Antibody Fv variants against a DUF2158 domain-containing protein

The starting design was an antibody Fv that sat against the strands of a DUF2158 domain-containing protein from Gammaproteobacteria, using heavy CDR-H2 and CDR-H3 and light CDR-L1 and CDR-L3.

Starting design: VH: QVQLVQSGAEVKKPGASVKVSCKAFGYTFTNYMIHWVRQAPGQGLEWVGWIYPGLDVTNYAQKFQGRVTMTRDTSISTAYMELSRLRSDDTAVYYCARSTYVQFYLDIWGQGTMVTVSS VL: DIQMTQSPSSVSASVGDRVTIACRASESYSDGLNWYQQRPGKAPQLLIYAASTLQSGVPSRFSGSGSGTDFTLTINSLQPEDFATYYCQQDHGHSLTFGGGTKLEIK

Target: MIEERKAKFQVGDIVKLNAGGPDMAIKQLYAGNVPTSFKGQYRCQWFAGKKLDFGDFPEESLIPASKQEASSES

Residues are numbered sequentially along each chain, and antibody residues are marked heavy or light. Heavy W50, Y52, L55 and V57 gathered around target F47 and L52. The backbones of heavy Y101 and V102 hydrogen-bonded to target Q45 and K27, respectively, and light D91 formed a salt bridge with that lysine. All structures and binding effects here were computed, not measured, and may be mistaken.

Each variant was made from the parent sequence, meaning the best design up to that point.

Variant 1. Heavy V57->F + heavy V102->H replaced a CDR-H2 valine lying against target F47, K50 and K51 and a CDR-H3 valine resting on target K27. Predicted affinity was about the same, and the parent sequence stayed. Heavy F57 exchanged target K51 for G49, while heavy H102 leaned toward target G12 and A25 and kept the backbone bond to K27. Contacts gained elsewhere may have been offset by hydrogen bonds lost from light Y29 and H94.

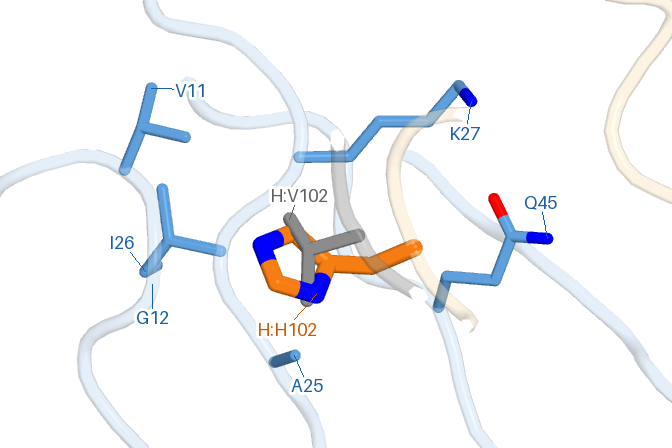
Heavy V102->H near target G12, A25 and K27, with the old side chain gray, the new one orange and target residues blue. Each close-up shows one of several predicted models, with close polar atoms joined by dashes; the text goes by what most predictions agree on, which may be fewer bonds.

Variant 2. Heavy V57->F + heavy Q103->D changed the valine beside target F47 and the CDR-H3 glutamine that touched target V11. Predicted affinity fell sharply, and the complex could not be modelled reliably. Since heavy F57 had been tolerated in variant 1, a carboxylate beside nonpolar V11 was the likelier cause, though it was not tested alone.

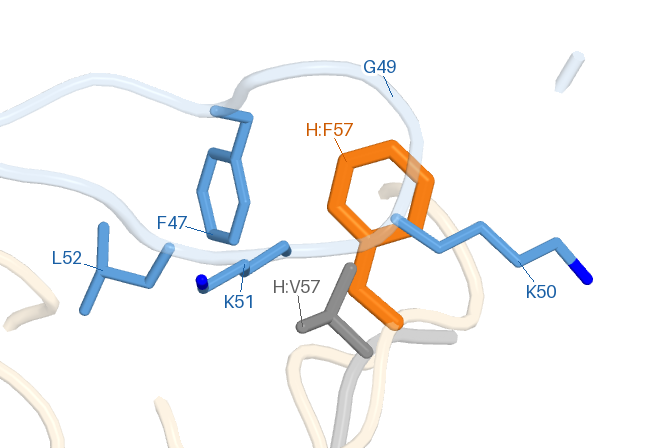
Heavy V57->F beside target F47, G49, K50 and K51.

Variant 3. Heavy Y52->K + heavy V102->A exchanged a CDR-H2 ring lying on target F47 and shortened the side chain against target K27. The result was a large fall in predicted affinity. No dependable binding arrangement emerged. Lysine lacks a flat aromatic face and alanine offers little surface, so either could have weakened the packing.

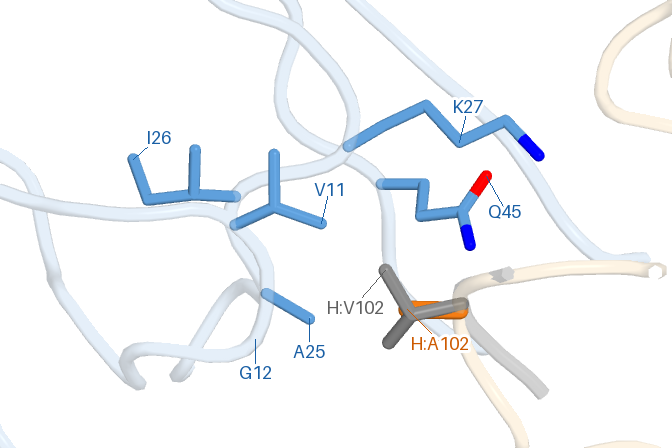
Heavy V102->A laid onto the parent sequence's pose, near target A25 and K27.

Variant 4. Heavy V57->N + heavy F104->E put polar groups in place of the valine by target F47 and a CDR-H3 phenylalanine that grazed target K27 and L52. Predicted affinity dropped steeply, leaving the Fv's placement uncertain. Burying an amide or a charge near the target's hydrophobic patch was plausibly costly, as both must shed bound water.

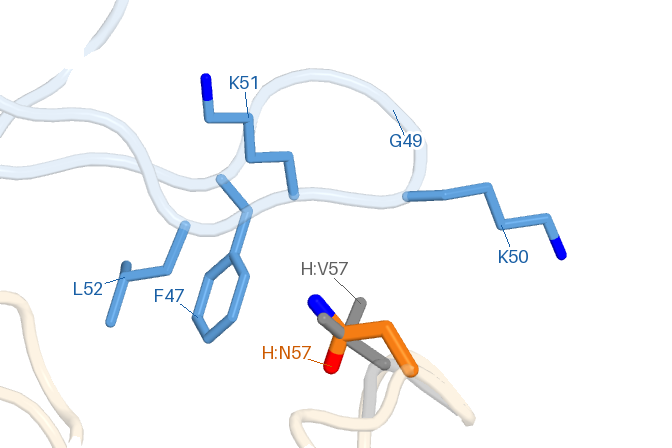
Heavy V57->N laid onto the parent sequence's pose, beside target F47, K50 and K51.

Variant 5. Heavy Y101->M + heavy Q103->S altered CDR-H3 where the tyrosine met target A25 and F47 and the glutamine met target V11. This pair lowered predicted affinity greatly, and no trustworthy pose was obtained. A flexible methionine may have covered the surface less well than a ring, and serine may have been too short to reach V11.

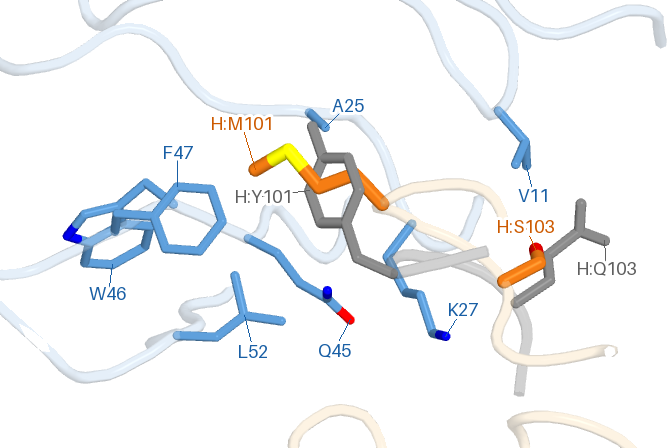
Heavy Y101->M + heavy Q103->S with target V11, A25, Q45 and F47.

Variant 6. Heavy Y101->W enlarged the ring that lay on target A25 and F47. Predicted affinity rose greatly, and this became the parent sequence. The tryptophan kept those contacts and the backbone bond to target Q45, and also packed against target Q45, W46 and L52. The broader indole probably filled this largely nonpolar surface more completely, outweighing the loss of light Y29's hydrogen bond to target Q28.

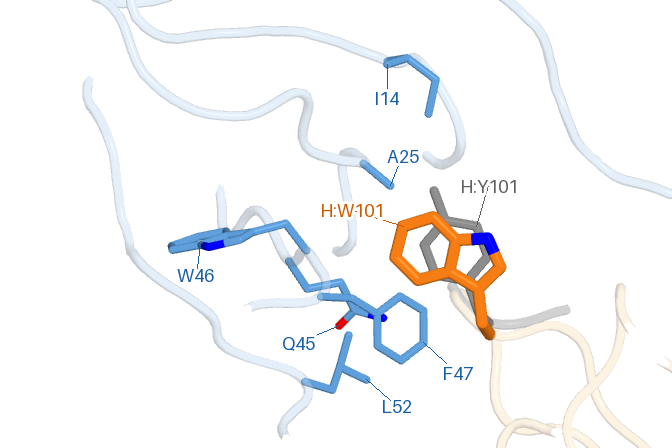
Heavy Y101->W among target A25, Q45, W46, F47 and L52.

Variant 7. Heavy Y32->H replaced a CDR-H1 tyrosine that rested on target E73 and hydrogen-bonded to its backbone. Predicted affinity hardly moved, and the substitution was not kept. The histidine had no lasting contact with the target. E73 lies near the target's C terminus, where a possibly mobile chain may have made the original contact worth little.

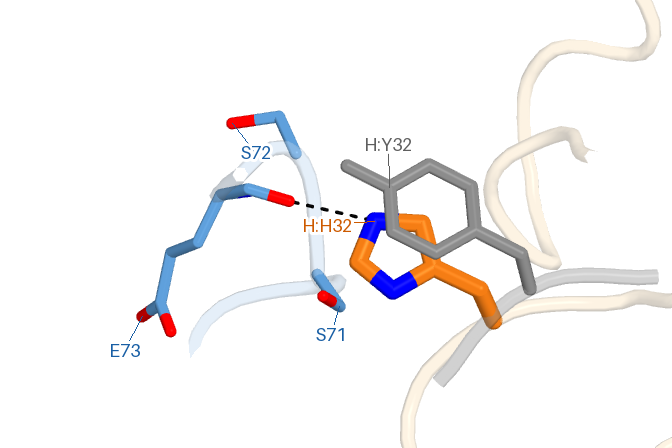
Heavy Y32->H near target S71, S72 and E73.

Variant 8. Heavy T100->Q lengthened a CDR-H3 residue that had no persistent target partner. Predicted affinity fell. The glutamine reached target S71, and heavy V102 picked up target A70, so the contacts did not explain the loss. The β-branched threonine may have helped shape the loop next to heavy W101.

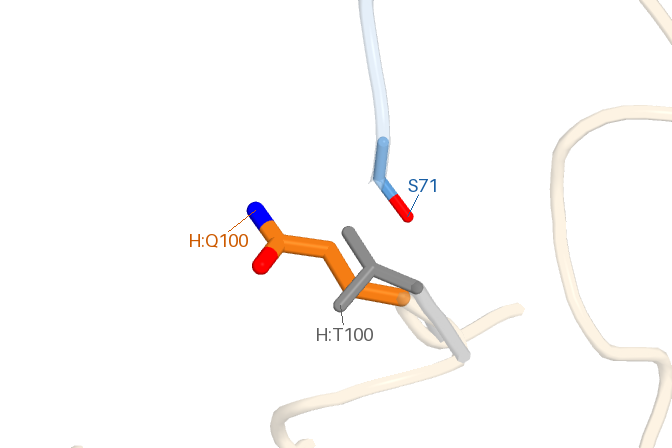
Heavy T100->Q beside target S71.

Variant 9. Heavy M33->I + heavy T58->W changed a CDR-H1 methionine at the fringe of target F47 and L52 and a CDR-H2 threonine that brushed target K50. A fall in predicted affinity followed. Heavy I33 made no stable contact, heavy W58 still only skimmed K50, and heavy V57 lost target K51. Altered packing among the loops may have outweighed new contacts from heavy F104 and light G93.

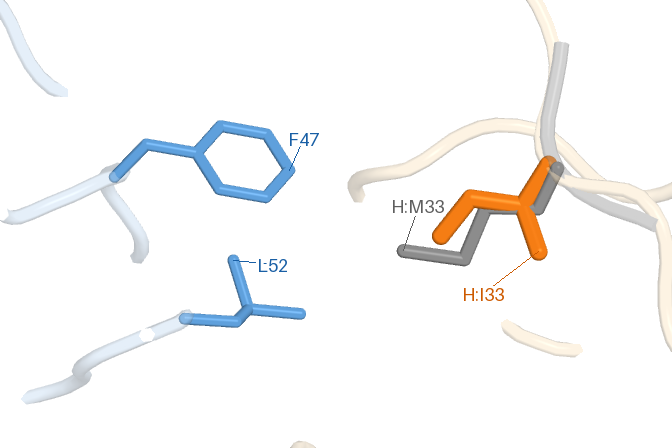
Heavy M33->I near target F47 and L52.

Variant 10. Heavy R98->N + heavy W101->H replaced a CDR-H3 arginine that just reached target E73 and the tryptophan covering target A25, Q45, W46, F47 and L52. Predicted affinity fell far below that of the parent sequence, with no reliable pose. A smaller, more polar ring probably gave up much of the packing, although removing the arginine could also have disturbed the loop's base.

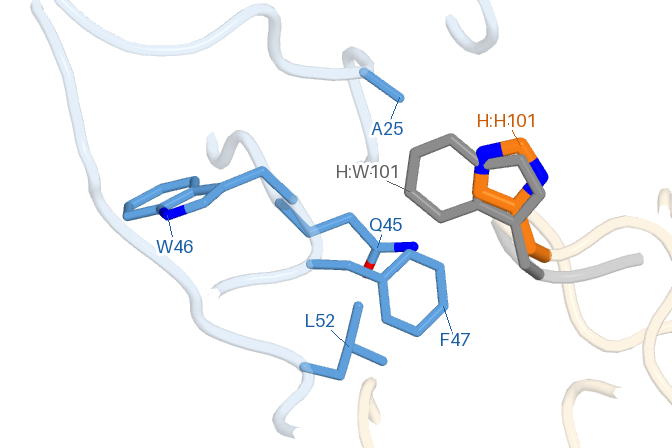
Heavy W101->H among target A25, Q45, W46, F47 and L52.

Variant 11. Light Y29->G + light S30->G removed the side chains from CDR-L1 residues in marginal contact with target Q28. Predicted affinity was essentially unchanged, so the parent sequence stood. The glycines remained at the edge of Q28, suggesting that the original side chains had contributed little.

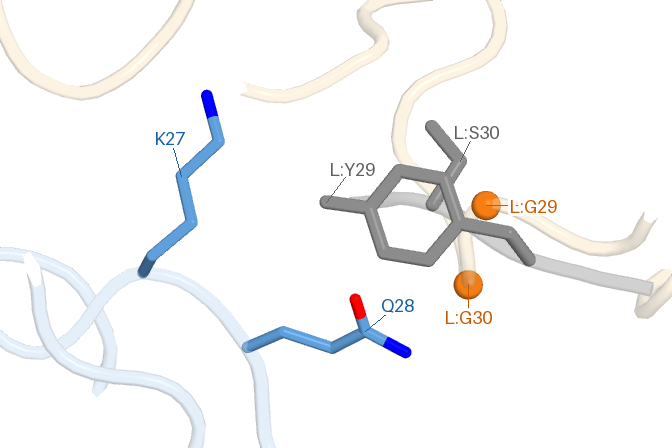
Light Y29->G + light S30->G near target K27 and Q28.

Variant 12. Heavy F104->Y + light Y29->I changed residues that lightly touched the target, the first at K27 and L52 and the second at Q28. There was little change in predicted affinity, and the pair was not carried forward. Heavy Y104 stayed peripheral. The backbone of light I29 hydrogen-bonded to target Q28, as did light D31 and H92, and heavy V102 gained a backbone bond to target Q45. These bonds may have done little more than replace bonds to water.

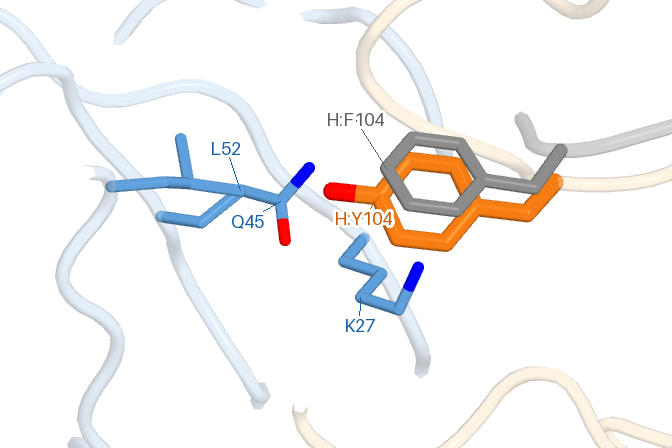
Heavy F104->Y near target K27, Q45 and L52.

Variant 13. Heavy Y27->W + light D91->P replaced a CDR-H1 tyrosine with no regular target contact and the CDR-L3 aspartate paired with target K27. Predicted affinity fell a long way. Heavy W27 only grazed target E73, and light P91 lost steady touch with the target. Proline both removed a negative charge near the lysine and restricted the backbone, a plausible cause that this pair could not isolate.

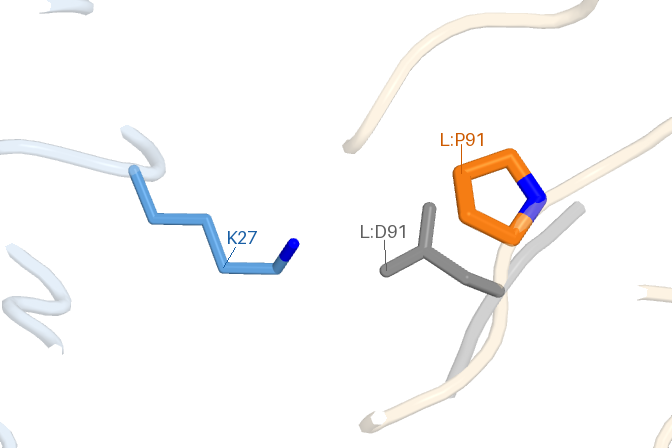
Light D91->P beside target K27.

Variant 14. Heavy Y32->N + heavy T100->L changed the tyrosine on target E73 and the threonine that lacked a steady partner. Predicted affinity went down. Neither new residue held a target contact. Losing E73 had mattered little in variant 7, whereas replacing heavy T100 had been costly in variant 8, which again suggested a structural role for the threonine.

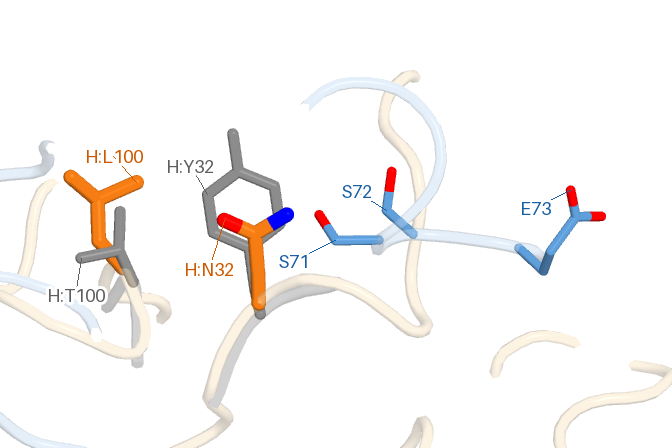
Heavy Y32->N + heavy T100->L with target S71, S72 and E73.

Variant 15. Heavy V102->I + light Y29->I enlarged the valine lying on target A25 and K27 and replaced the tyrosine at the edge of target Q28. Predicted affinity rose, and both substitutions entered the parent sequence. Heavy I102 kept the valine's contacts and added a backbone bond to target Q45. Light I29's backbone and light D31 bonded to target Q28, heavy F104 settled on target L52, and light framework S67 met target P35. Similar hydrogen bonds had brought no gain in variant 12, so a closer fit by heavy I102 was plausible, but it was never tested alone.

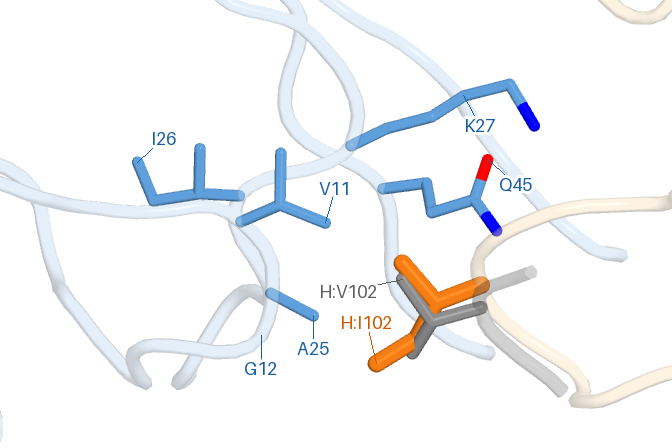
Heavy V102->I among target A25, I26, K27 and Q45.

Variant 16. Heavy V57->I + light D91->Q changed the valine against target F47, K50 and K51 and the aspartate bridging to target K27. Together they lowered predicted affinity. Heavy I57 lost K51, and light Q91 made a backbone hydrogen bond to K27 in place of the salt bridge. Either the missing negative charge or a poorer fit in CDR-H2 could have been responsible.

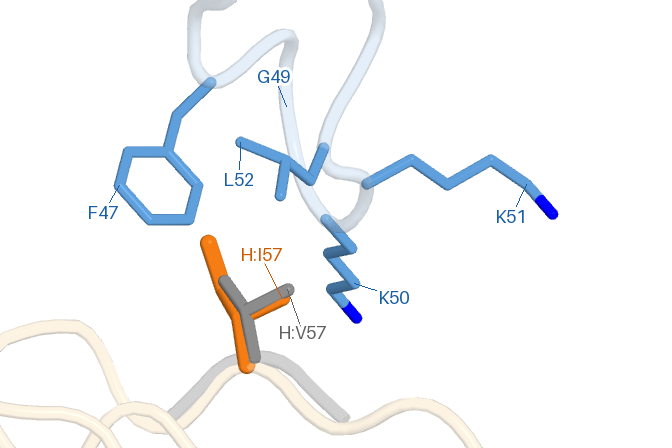
Heavy V57->I beside target F47, K50 and K51.

Variant 17. Heavy Q103->F put an aromatic ring where glutamine had rested on target V11. Predicted affinity declined. The ring touched both target V11 and K27, and heavy L55 gained a backbone bond to target K50, but light S67 parted from target P35. The rigid bulk may have shifted the Fv or crowded the lysine's charged end.

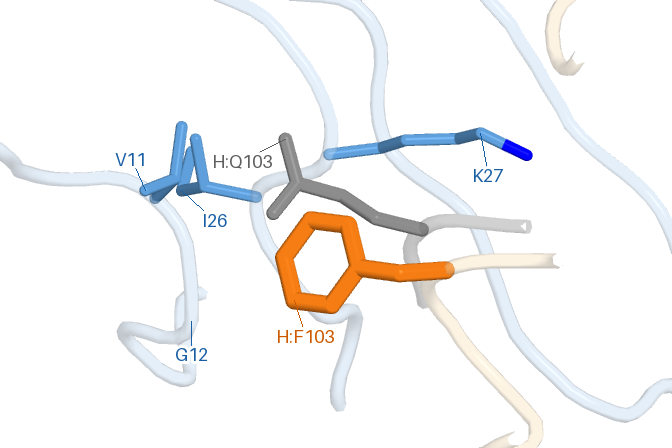
Heavy Q103->F near target V11, G12 and K27.

Variant 18. Heavy F104->M + light S30->Y replaced the phenylalanine on target L52 and a serine that by then lay against target Y30. Predicted affinity rose, and both were kept. Light Y30 packed against target Y30 and hydrogen-bonded to target K39, while heavy M104 only brushed target Q45 and L52. Light D91 lost its salt bridge, though its backbone bonded to target K27. The tyrosine's ring and longer reach may have outweighed these losses, but the substitutions were not tested separately.

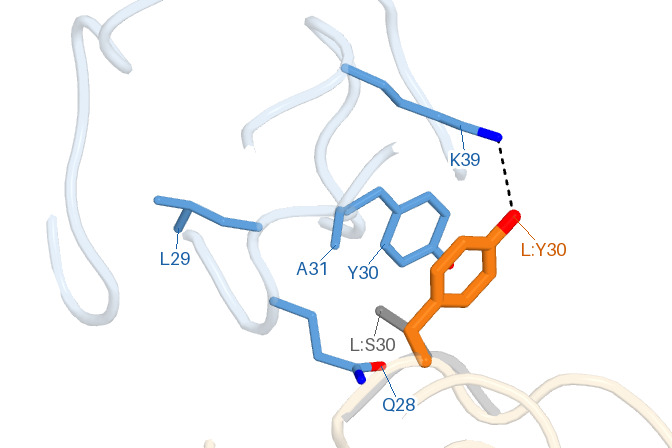
Light S30->Y near target Q28, Y30 and K39.

Variant 18 was the best design overall, with predicted affinity far above that of the start and a confidently modelled interface. It carried heavy Y101->W + heavy V102->I + heavy F104->M + light Y29->I + light S30->Y.

Final design: VH: QVQLVQSGAEVKKPGASVKVSCKAFGYTFTNYMIHWVRQAPGQGLEWVGWIYPGLDVTNYAQKFQGRVTMTRDTSISTAYMELSRLRSDDTAVYYCARSTWIQMYLDIWGQGTMVTVSS VL: DIQMTQSPSSVSASVGDRVTIACRASESIYDGLNWYQQRPGKAPQLLIYAASTLQSGVPSRFSGSGSGTDFTLTINSLQPEDFATYYCQQDHGHSLTFGGGTKLEIK

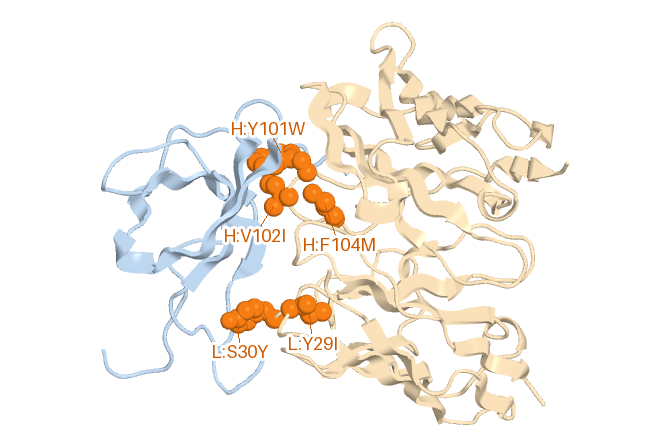
The final complex, with the target pale blue, the Fv pale orange and side chains that differ from the start as orange spheres.

Against this target, the predictions most clearly favored a large aromatic at heavy 101, where tryptophan covered target A25, Q45, W46, F47 and L52. Beside it, the favored designs had a branched hydrophobic residue at heavy 102, with its backbone bonded to the target's strands, and they kept heavy T100 and Q103. Heavy W50, Y52, L55 and V57 supplied aromatic and aliphatic packing around target F47 and L52, while heavy 104 accepted phenylalanine, tyrosine or methionine.

On the light chain, the predictions favored aspartate at 91 near target K27, even without a lasting salt bridge, and tyrosine at 30 facing target Y30 and K39. Both preferences came from paired substitutions. Polar light D31 and H92 hydrogen-bonded to target Q28, with H92 also engaging target R43, and the side chain at light 29 appeared to matter little.

The predictions disfavored glutamine at heavy 100 and phenylalanine at heavy 103, although each added contacts. The largest predicted losses came with pairs that shrank heavy 101, put a charge at heavy 52, 103 or 104, or placed proline at light 91.